# Substitutions in a nanobody designed against ComFB

The target is the competence protein ComFB from Clostridiaceae.

Target sequence, possibly a single domain: MTLYNFMETEAKYHLKEVLNKYPTACKCEECKNDILAIALNNLPPKYISRSIGEVSSKLKSQLEGQFPADILRELTKATEIVIRNPRHK

Starting nanobody, numbered sequentially: QVQLVESGGSLVQPGGSLRLSCAASGRPLRINIMGWFRQAPGKEREFVAAIDLIFDTTNYADSAKGRFTLSRDNTKNTVYLQMNSLKPDDTAVYYCAADRGISITRREEDYVYWGQGTQVTVSS

The predicted pose of the binder on its target:
């Protein structure tokens, strides 16, 4: 592993929590990917070229502190958009 | 950092069963995908099965479908590979692997964490 966007990992991790608040939302792979795409396109990327355990203390704080709130907000907004524009009628 | 520890490998007769387990530990831990690869002597490591830890969906290699079942303990960071109807061709070192990606991948180079492996031998 050489380069990755940490926000993709975190958004996927938090997606289940968000979807649990919308029991009628479609949870197929395509709809989950639609939600992730909308949310990730509204979040700043965080590219990391090494393991999370090797990152600086400052970056580690950002990854653990501010990003969960931002991610949950954007996932929620994206879920509501996808619910209003379903692939499956 | 993430650590993966496999257990359960042993010698079994053809037609037998084994259950492998893989425990994940470490912080900060963000893994979304856990899976199993295997490597027979003189062969390249190949994909066996993987599970999406967020949604519990699974993907199996053709050689594993119908015989192997991947599951996990919801209260632990542990995945299990139940292997039934074992054949001599299943003889290999089985490796647990983990990935931080969005979707299950069968490519070993996409997995970022690896265990040390556990030996499974199927022999008369």
């Amino acid at each position: 592993m050489t380069l990755y966007n940490f926000m993709e990992t975190e958004a996927k991790y938090h997606l289940k929590e968000v979807l649990n608040k919308y029991p009628t939302a479609c949870k197929c792979e395509e709809c989950k990917n639609d939600i992730l795409a909308i949310a990730l396109n509204n979040l700043p990327p965080k590219y990391i070229s090494r393991s999370i355990g090797e990152v600086s203390s400052k970056l580690k704080s950002q990854l653990e502190g501010q990003f969960p709130a931002d991610i949950l907000r954007e996932l929620t907004k994206a879920t509501e958009i996808v619910i209003r524009n379903p692939r499956h009628k | 950092q993430v650590q993966l520890v496999e257990s359960g490998g042993s010698l079994v007769q053809p037609g037998g069963s084994l259950r492998l387990s893989c425990a994940a530990s470490g912080r900060p831990l963000r893994i979304n995908i856990m899976g199993w690869f295997r490597q027979a002597p003189g062969k390249e490591r190949e994909f066996v099965a993987a599970i999406d830890l967020i949604f519990d969906t699974t993907n199996y290699a053709d050689s594993a479908k119908g015989r192997f079942t991947l599951s996990r303990d919801n209260t632990k960071n542990t995945v299990y590979l139940q292997m039934n109807s074992l054949k001599p061709d299943d003889t290999a070192v089985y490796y647990c692997a983990a990935d931080r990606g969005i979707s299950i991948t069968r490519r070993e180079e996409d997995y970022v964490y690896w265990g040390q492996g556990t030996q499974v031998t199927v022999s008369s």

All structures, and all verdicts on whether binding improved, declined or held, were computed rather than measured.

## 1. Pro28→Glu/Asp52→Tyr

With Pro28→Glu in CDR1 and Asp52→Tyr in CDR2, the variant scored below the starting design. Pro28 had rested against the target's Ile52 and Lys60, while the binder's Asp52 had formed a salt bridge with target Lys12, despite the like-charged Glu29 nearby. Tyrosine cannot supply that negative charge, but the variant could not be placed reliably, and the two effects could not be separated.

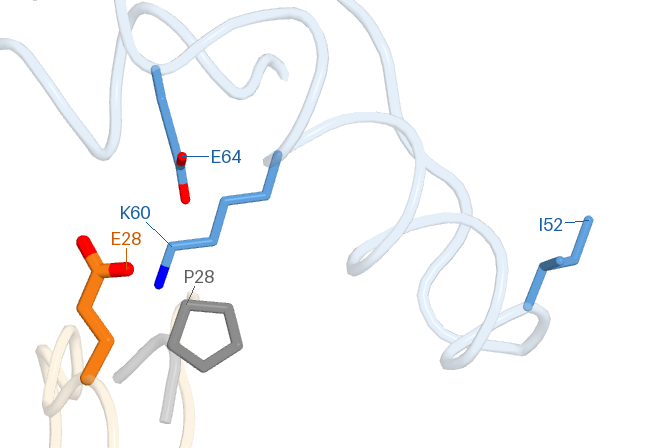
Pro28→Glu near target Ile52, Lys60 and Glu64, with the old side chain gray, the new one orange and target residues blue. In every panel, a dashed line is a polar contact in that particular model; the text follows the consensus of the predictions, so the two can differ.

## 2. Arg30→Glu

Predicted affinity fell with Arg30→Glu in CDR1. The arginine had paired with the target's Glu10 and lain against Tyr13, both helical residues. Reversing the charge probably turned attraction into repulsion, although the resulting pose was uncertain.

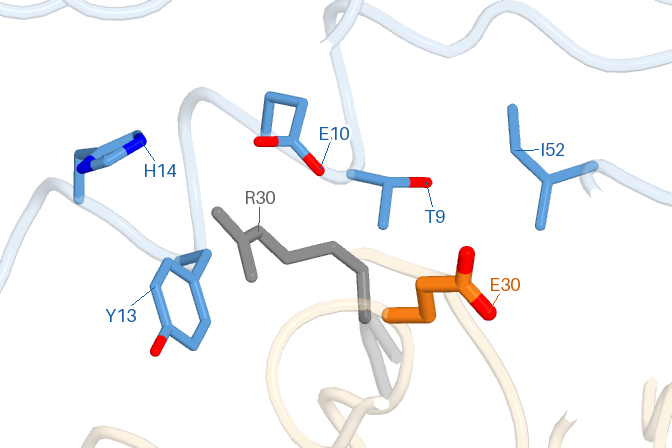
Arg30→Glu laid onto the earlier pose, near target Thr9, Glu10 and Tyr13.

## 3. Arg100→Phe

Arg100→Phe in CDR3 increased predicted affinity and was carried forward. Arginine had contacted the target's Tyr4 and made a backbone hydrogen bond with Thr9. Phenylalanine kept both and also reached Phe6, Ile48 and Arg50. An aromatic ring plausibly suited this largely hydrophobic patch, and it removed a positive charge from the vicinity of Arg50.

The pose also shifted. The binder's Asp99 gained a salt bridge with target Arg50, Leu29 met Val55 and Arg30 met Thr9, while Asp52 was no longer close to Glu29. In exchange, the binder's Asn32 lost its hydrogen bond to the Thr9 backbone, and Ile102 left Leu36.

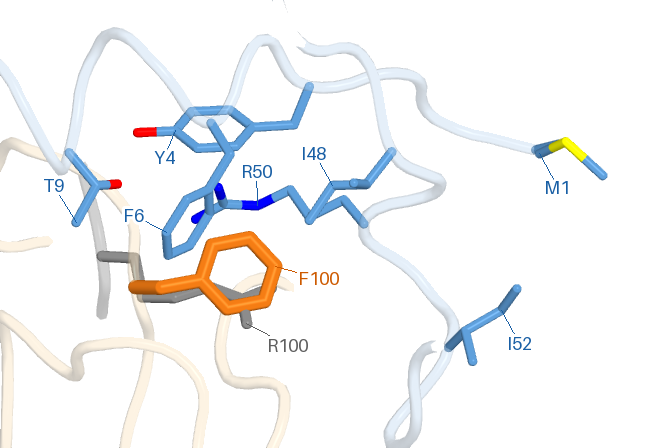
Arg100→Phe among target Tyr4, Phe6, Thr9, Ile48 and Arg50.

## 4. Val112→Thr

Val112→Thr in CDR3 left predicted affinity about the same and was not kept. Valine had only grazed Arg50 and Gly53 in a target loop, and the similarly shaped but more polar threonine settled against Gly53.

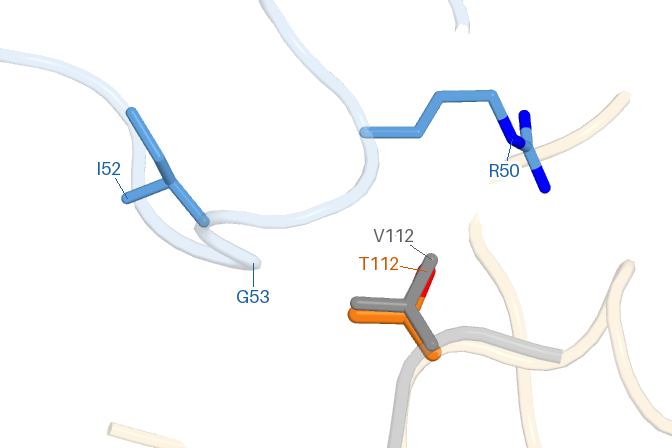
Val112→Thr beside target Arg50, Ile52 and Gly53.

## 5. Asn32→Lys/Phe100→Val

Combining Asn32→Lys in CDR1 with Phe100→Val in CDR3 made predicted binding far weaker. No dependable pose emerged. Asn32 had brushed the target's Lys12, so a lysine there risked repulsion, while valine was probably too small to span the patch covered by Phe100. Either could have caused the loss.

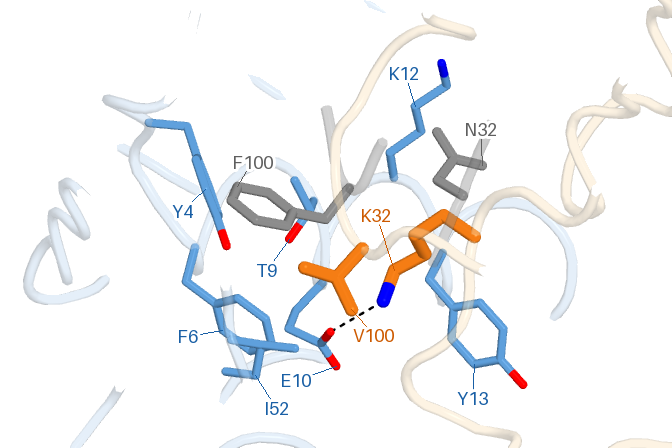
Asn32→Lys/Phe100→Val near target Tyr4, Phe6, Thr9, Lys12 and Tyr13.

## 6. Arg27→Tyr

The CDR1 variant Arg27→Tyr scored level with the best design so far and was set aside. Arg27 had shared a backbone hydrogen bond with the target's Lys60, whereas tyrosine made no lasting contact. That bond apparently contributed little.

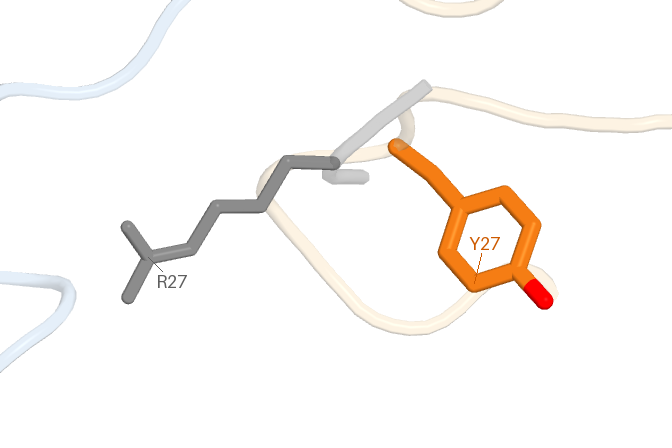
Arg27→Tyr, with the old binder laid onto the new pose and no target residue close enough to draw.

## 7. Ile54→Gln/Gly101→Phe

Ile54→Gln in CDR2 and Gly101→Phe in CDR3 together lowered predicted affinity sharply. Ile54 had nestled against the target's Lys12, Tyr13 and Lys16, with a backbone hydrogen bond to Lys16. Gly101 had lain just within reach of Tyr4, Thr9 and Arg50. Glutamine may have weakened hydrophobic packing, or the new ring may have crowded the interface, but the pose was too uncertain to tell.

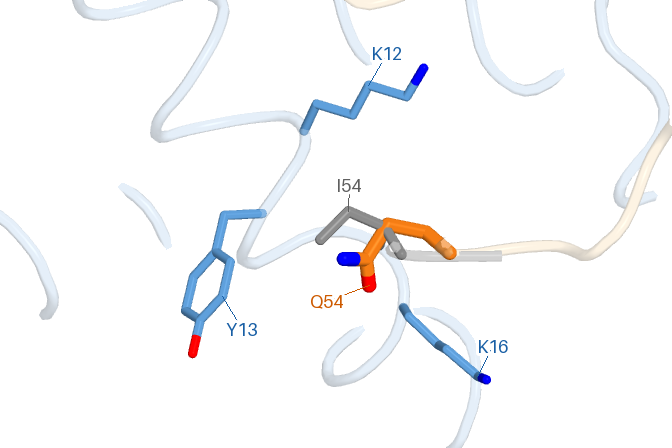
Ile54→Gln beside target Lys12, Tyr13 and Lys16.

## 8. Arg30→His/Asp52→Leu

The variant carrying Arg30→His in CDR1 and Asp52→Leu in CDR2 scored far below the best design so far. Arg30 had formed a salt bridge with target Glu10, and Asp52 another with Lys12. Histidine is short and mostly neutral, and leucine is uncharged, so both bridges were probably lost. The binding arrangement could not be resolved, nor could the loss be divided between the substitutions.

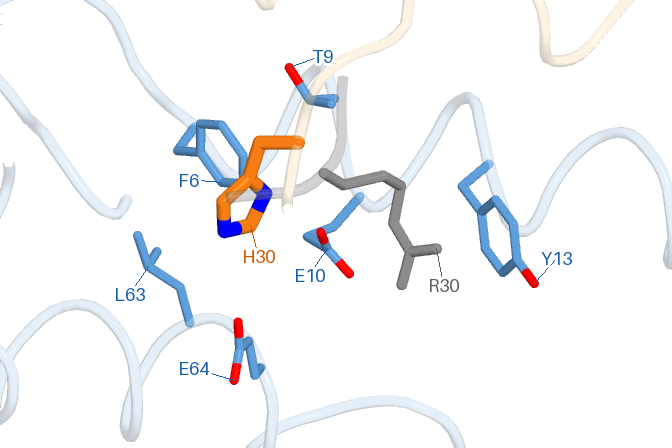
Arg30→His laid onto the earlier pose, near target Thr9, Glu10 and Tyr13.

## 9. Phe100→Leu

Predicted affinity decreased with Phe100→Leu in CDR3. Leucine retained the target's Tyr4 but lost Phe6, Ile48, Arg50 and the backbone hydrogen bond with Thr9. The binder's Val112 gained contact with Arg50, but Asp99 lost its salt bridge there. Hydrophobicity alone seemed insufficient without the breadth of a flat ring.

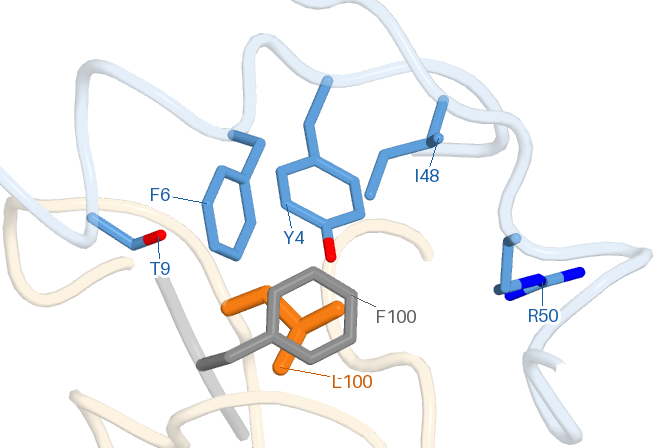
Phe100→Leu among target Tyr4, Phe6, Thr9, Ile48 and Arg50.

## 10. Pro28→Gln/Asp52→Arg

Predicted binding was much weaker for Pro28→Gln in CDR1 paired with Asp52→Arg in CDR2. Pro28 had only skimmed the target's Lys60, whereas arginine put a positive charge where Asp52 had attracted Lys12. Repulsion was a plausible cause, though losing proline could also have loosened CDR1. No trustworthy pose was available to distinguish them.

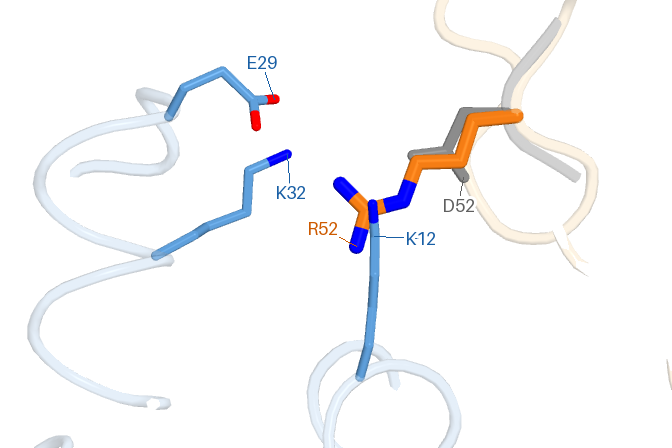
Asp52→Arg laid onto the earlier pose, near target Lys12, Glu29 and Lys32.

## 11. Arg27→Ile

With Arg27→Ile in CDR1, predicted affinity held steady, and the substitution was not retained. Isoleucine lost the backbone hydrogen bond with target Lys60 and found no stable partner. Elsewhere, the binder's Pro28 gained contact with Val55 and Phe100 lost contact with Arg50. As with tyrosine, the side chain at position 27 appeared to matter little.

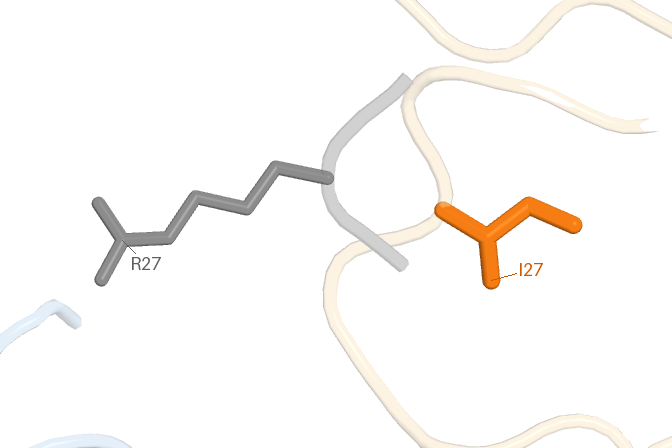
Arg27→Ile, with the old binder laid onto the new pose and no target residue close enough to draw.

## 12. Leu29→Ile

Leu29→Ile in CDR1 scored on a par with the best design so far, so leucine stayed. Both isomers lay against the target's Phe6 and Val55, suggesting that this hydrophobic spot accepted either branching pattern.

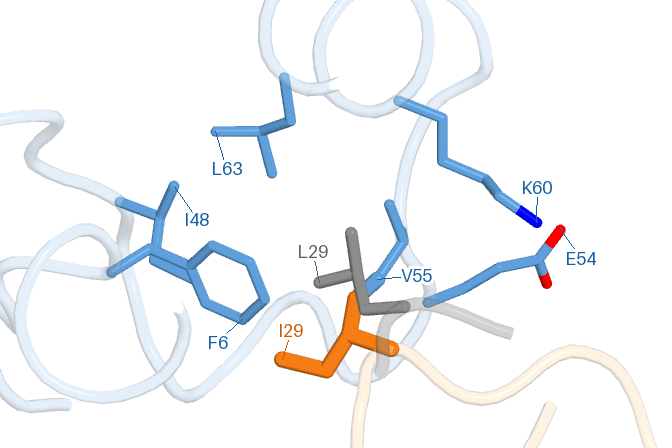
Leu29→Ile near target Phe6, Val55 and Leu63.

## 13. Arg30→Met

Arg30→Met in CDR1 caused a large fall in predicted affinity. Arginine had lain along the target's Thr9 and Tyr13 while pairing with Glu10, and its replacement yielded no convincing pose. Methionine offers a long, flexible chain without the charge, so this result, like the glutamate one, pointed to the salt bridge as important.

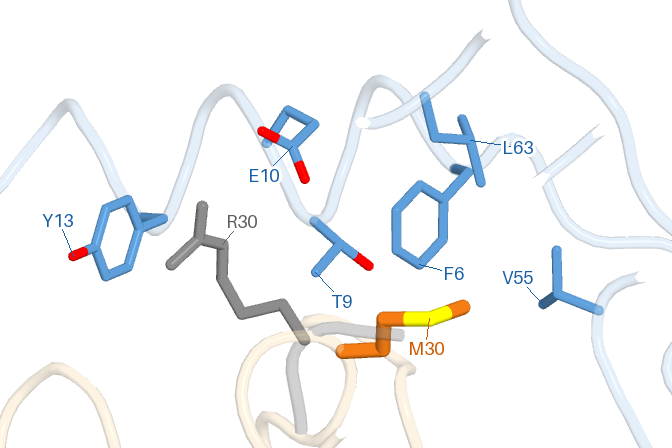
Arg30→Met near target Thr9, Glu10 and Tyr13.

## 14. Asn32→Ile/Met34→Leu

Predicted affinity rose with the CDR1 pair Asn32→Ile/Met34→Leu, and both were carried forward. Where asparagine had merely brushed the target's Lys12, isoleucine fitted against Thr9, Lys12 and Tyr13, although the binder's Ile54 lost its Lys12 contact. Neither residue at position 34 engaged the target consistently. Better coverage of the helix's nonpolar atoms could explain the gain, but an internal effect of Leu34 could not be excluded.

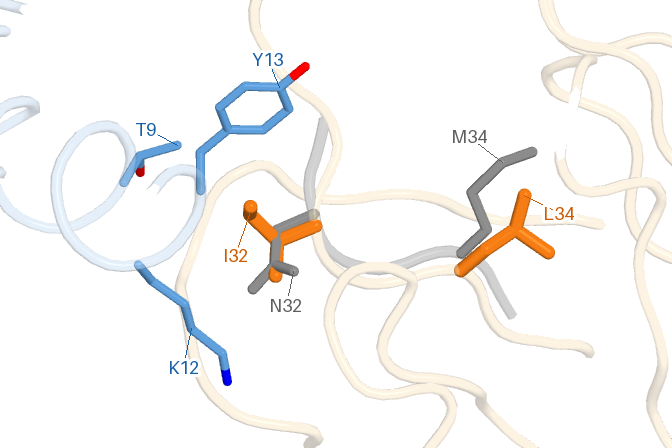
Asn32→Ile/Met34→Leu, with target Thr9, Lys12 and Tyr13.

## 15. Ile54→Lys

After Ile54→Lys in CDR2, predicted affinity decreased steeply. Isoleucine had rested on the target's Tyr13, and the variant's placement was unreliable. Lysine probably gave up compact hydrophobic packing while bringing positive charge close to target Lys12 and Lys16.

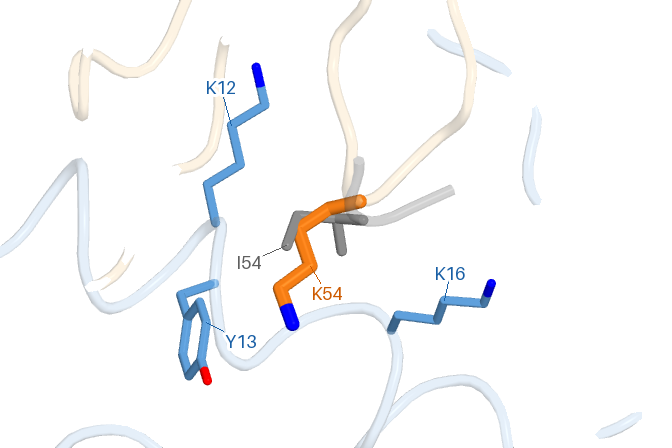
Ile54→Lys beside target Lys12, Tyr13 and Lys16.

## 16. Asp52→Leu

On its own, Asp52→Leu in CDR2 scored far below the best design so far. Leucine resembles aspartate in shape but cannot form its salt bridge with target Lys12, and no clear pose remained. This isolated result suggested that the negative charge mattered, consistent with the earlier paired variants carrying tyrosine, leucine or arginine here.

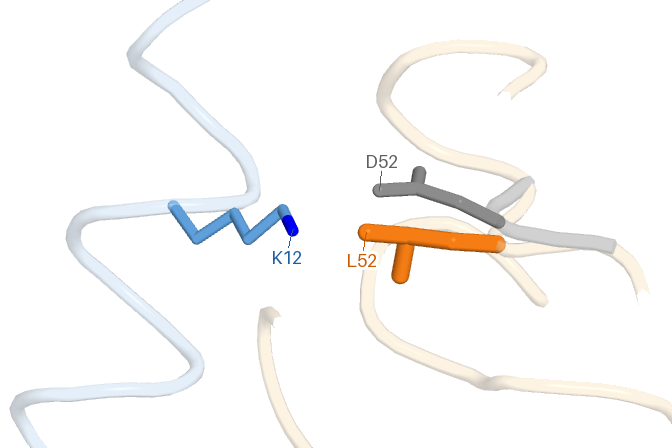
Asp52→Leu laid onto the earlier pose, beside target Lys12.

## 17. Leu29→Phe/Phe55→Tyr

Leu29→Phe in CDR1 with Phe55→Tyr in CDR2 gave much weaker predicted binding. Phe29 kept the target's Phe6 and Val55 and added Lys60, Leu63 and Glu64. Tyr55 stayed against Lys12, Lys16 and Lys32 but lost Leu15 and Leu19. Elsewhere, the binder's Ile54 gained contact with Lys16, Ile32 left Tyr13, and Asp110 lost a backbone hydrogen bond with Arg50.

The tyrosine hydroxyl may have been unwelcome among the leucines, or the bulkier Phe29 may have displaced the binder. Neither substitution was tested alone.

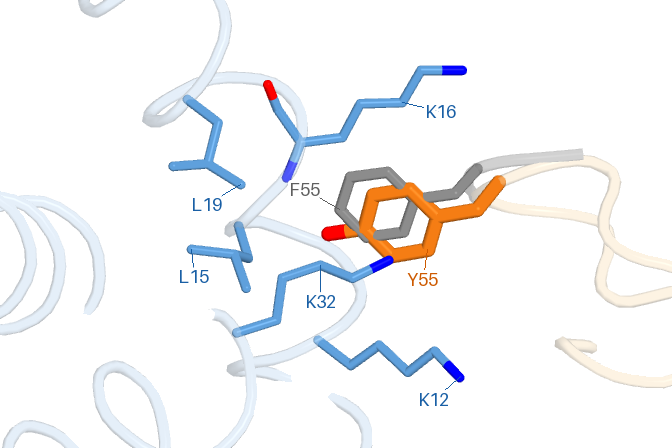
Phe55→Tyr among target Lys12, Leu15, Lys16, Leu19 and Lys32.

## 18. Phe100→Lys

Phe100→Lys in CDR3 lowered predicted affinity. Like the original arginine, lysine held the target's Tyr4 and the backbone hydrogen bond with Thr9 but missed Phe6, Ile48 and Arg50. The binder's Ile32 also lost Tyr13, and Asp110 lost its bond with Arg50. A narrow, charged chain seemed a poor replacement for the ring.

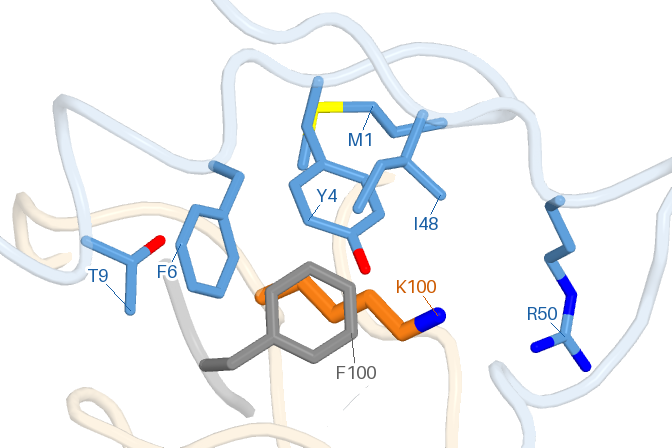
Phe100→Lys among target Tyr4, Phe6, Thr9, Ile48 and Arg50.

## 19. Val112→Thr

Tried on the design now carrying Ile32 and Leu34, Val112→Thr in CDR3 increased predicted affinity and was kept. Valine had lain against the target's Gly53, while threonine only grazed Arg50 and Ile52. Farther away, the binder's Arg30 gained a hydrogen bond with Tyr13, and Ile54 regained contact with Lys12. The local contacts did not explain the gain, and the same substitution's earlier neutral result suggested a dependence on context.

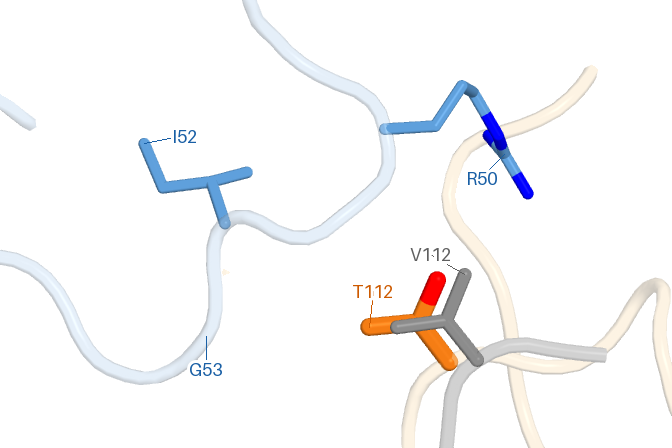
Val112→Thr beside target Arg50, Ile52 and Gly53.

## The resulting design

The best design overall carried Asn32→Ile/Met34→Leu/Arg100→Phe/Val112→Thr. It scored far above the starting nanobody, and its interface was predicted with confidence.

Final sequence: QVQLVESGGSLVQPGGSLRLSCAASGRPLRIIILGWFRQAPGKEREFVAAIDLIFDTTNYADSAKGRFTLSRDNTKNTVYLQMNSLKPDDTAVYYCAADFGISITRREEDYTYWGQGTQVTVSS

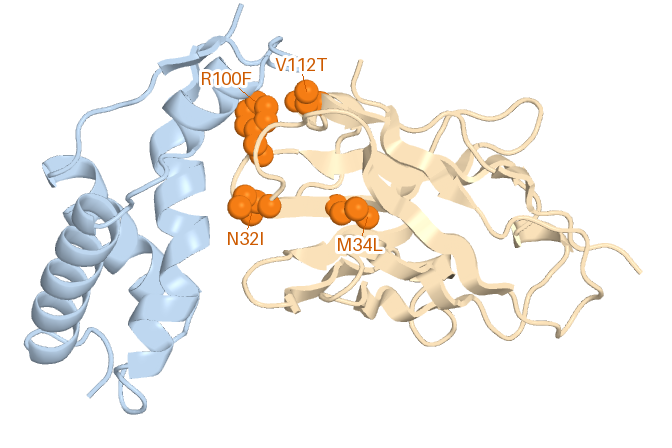
The final complex, with the target pale blue, the binder pale orange and side chains that differ from the start as orange spheres.

## What the predictions favor against ComFB

The predictions favor complementary charges along the target's first helix, with the binder's Arg30 facing Glu10 and Asp52 facing Lys12. Every variant that replaced either scored lower. They also favor an aromatic ring at binder position 100, spanning the target's Tyr4, Phe6, Ile48 and Arg50, where leucine, lysine and arginine all fared worse. The binder's Asp99 adds a modelled salt bridge with Arg50.

Around these anchors, the favored design uses hydrophobic side chains: Ile32 and Ile54 against the target's Lys12 and Tyr13, Phe55 reaching Leu15 and Leu19, and leucine or isoleucine at position 29 against Phe6 and Val55. Support for Ile32 and Phe55 comes from paired substitutions and is less direct. Position 27 appears tolerant, and threonine at 112 helped only in the later background.

The predictions argue against neutralizing or reversing the charges at binder positions 30 and 52, removing the ring at 100, or placing positive charge near the target's Lys12 and Lys16.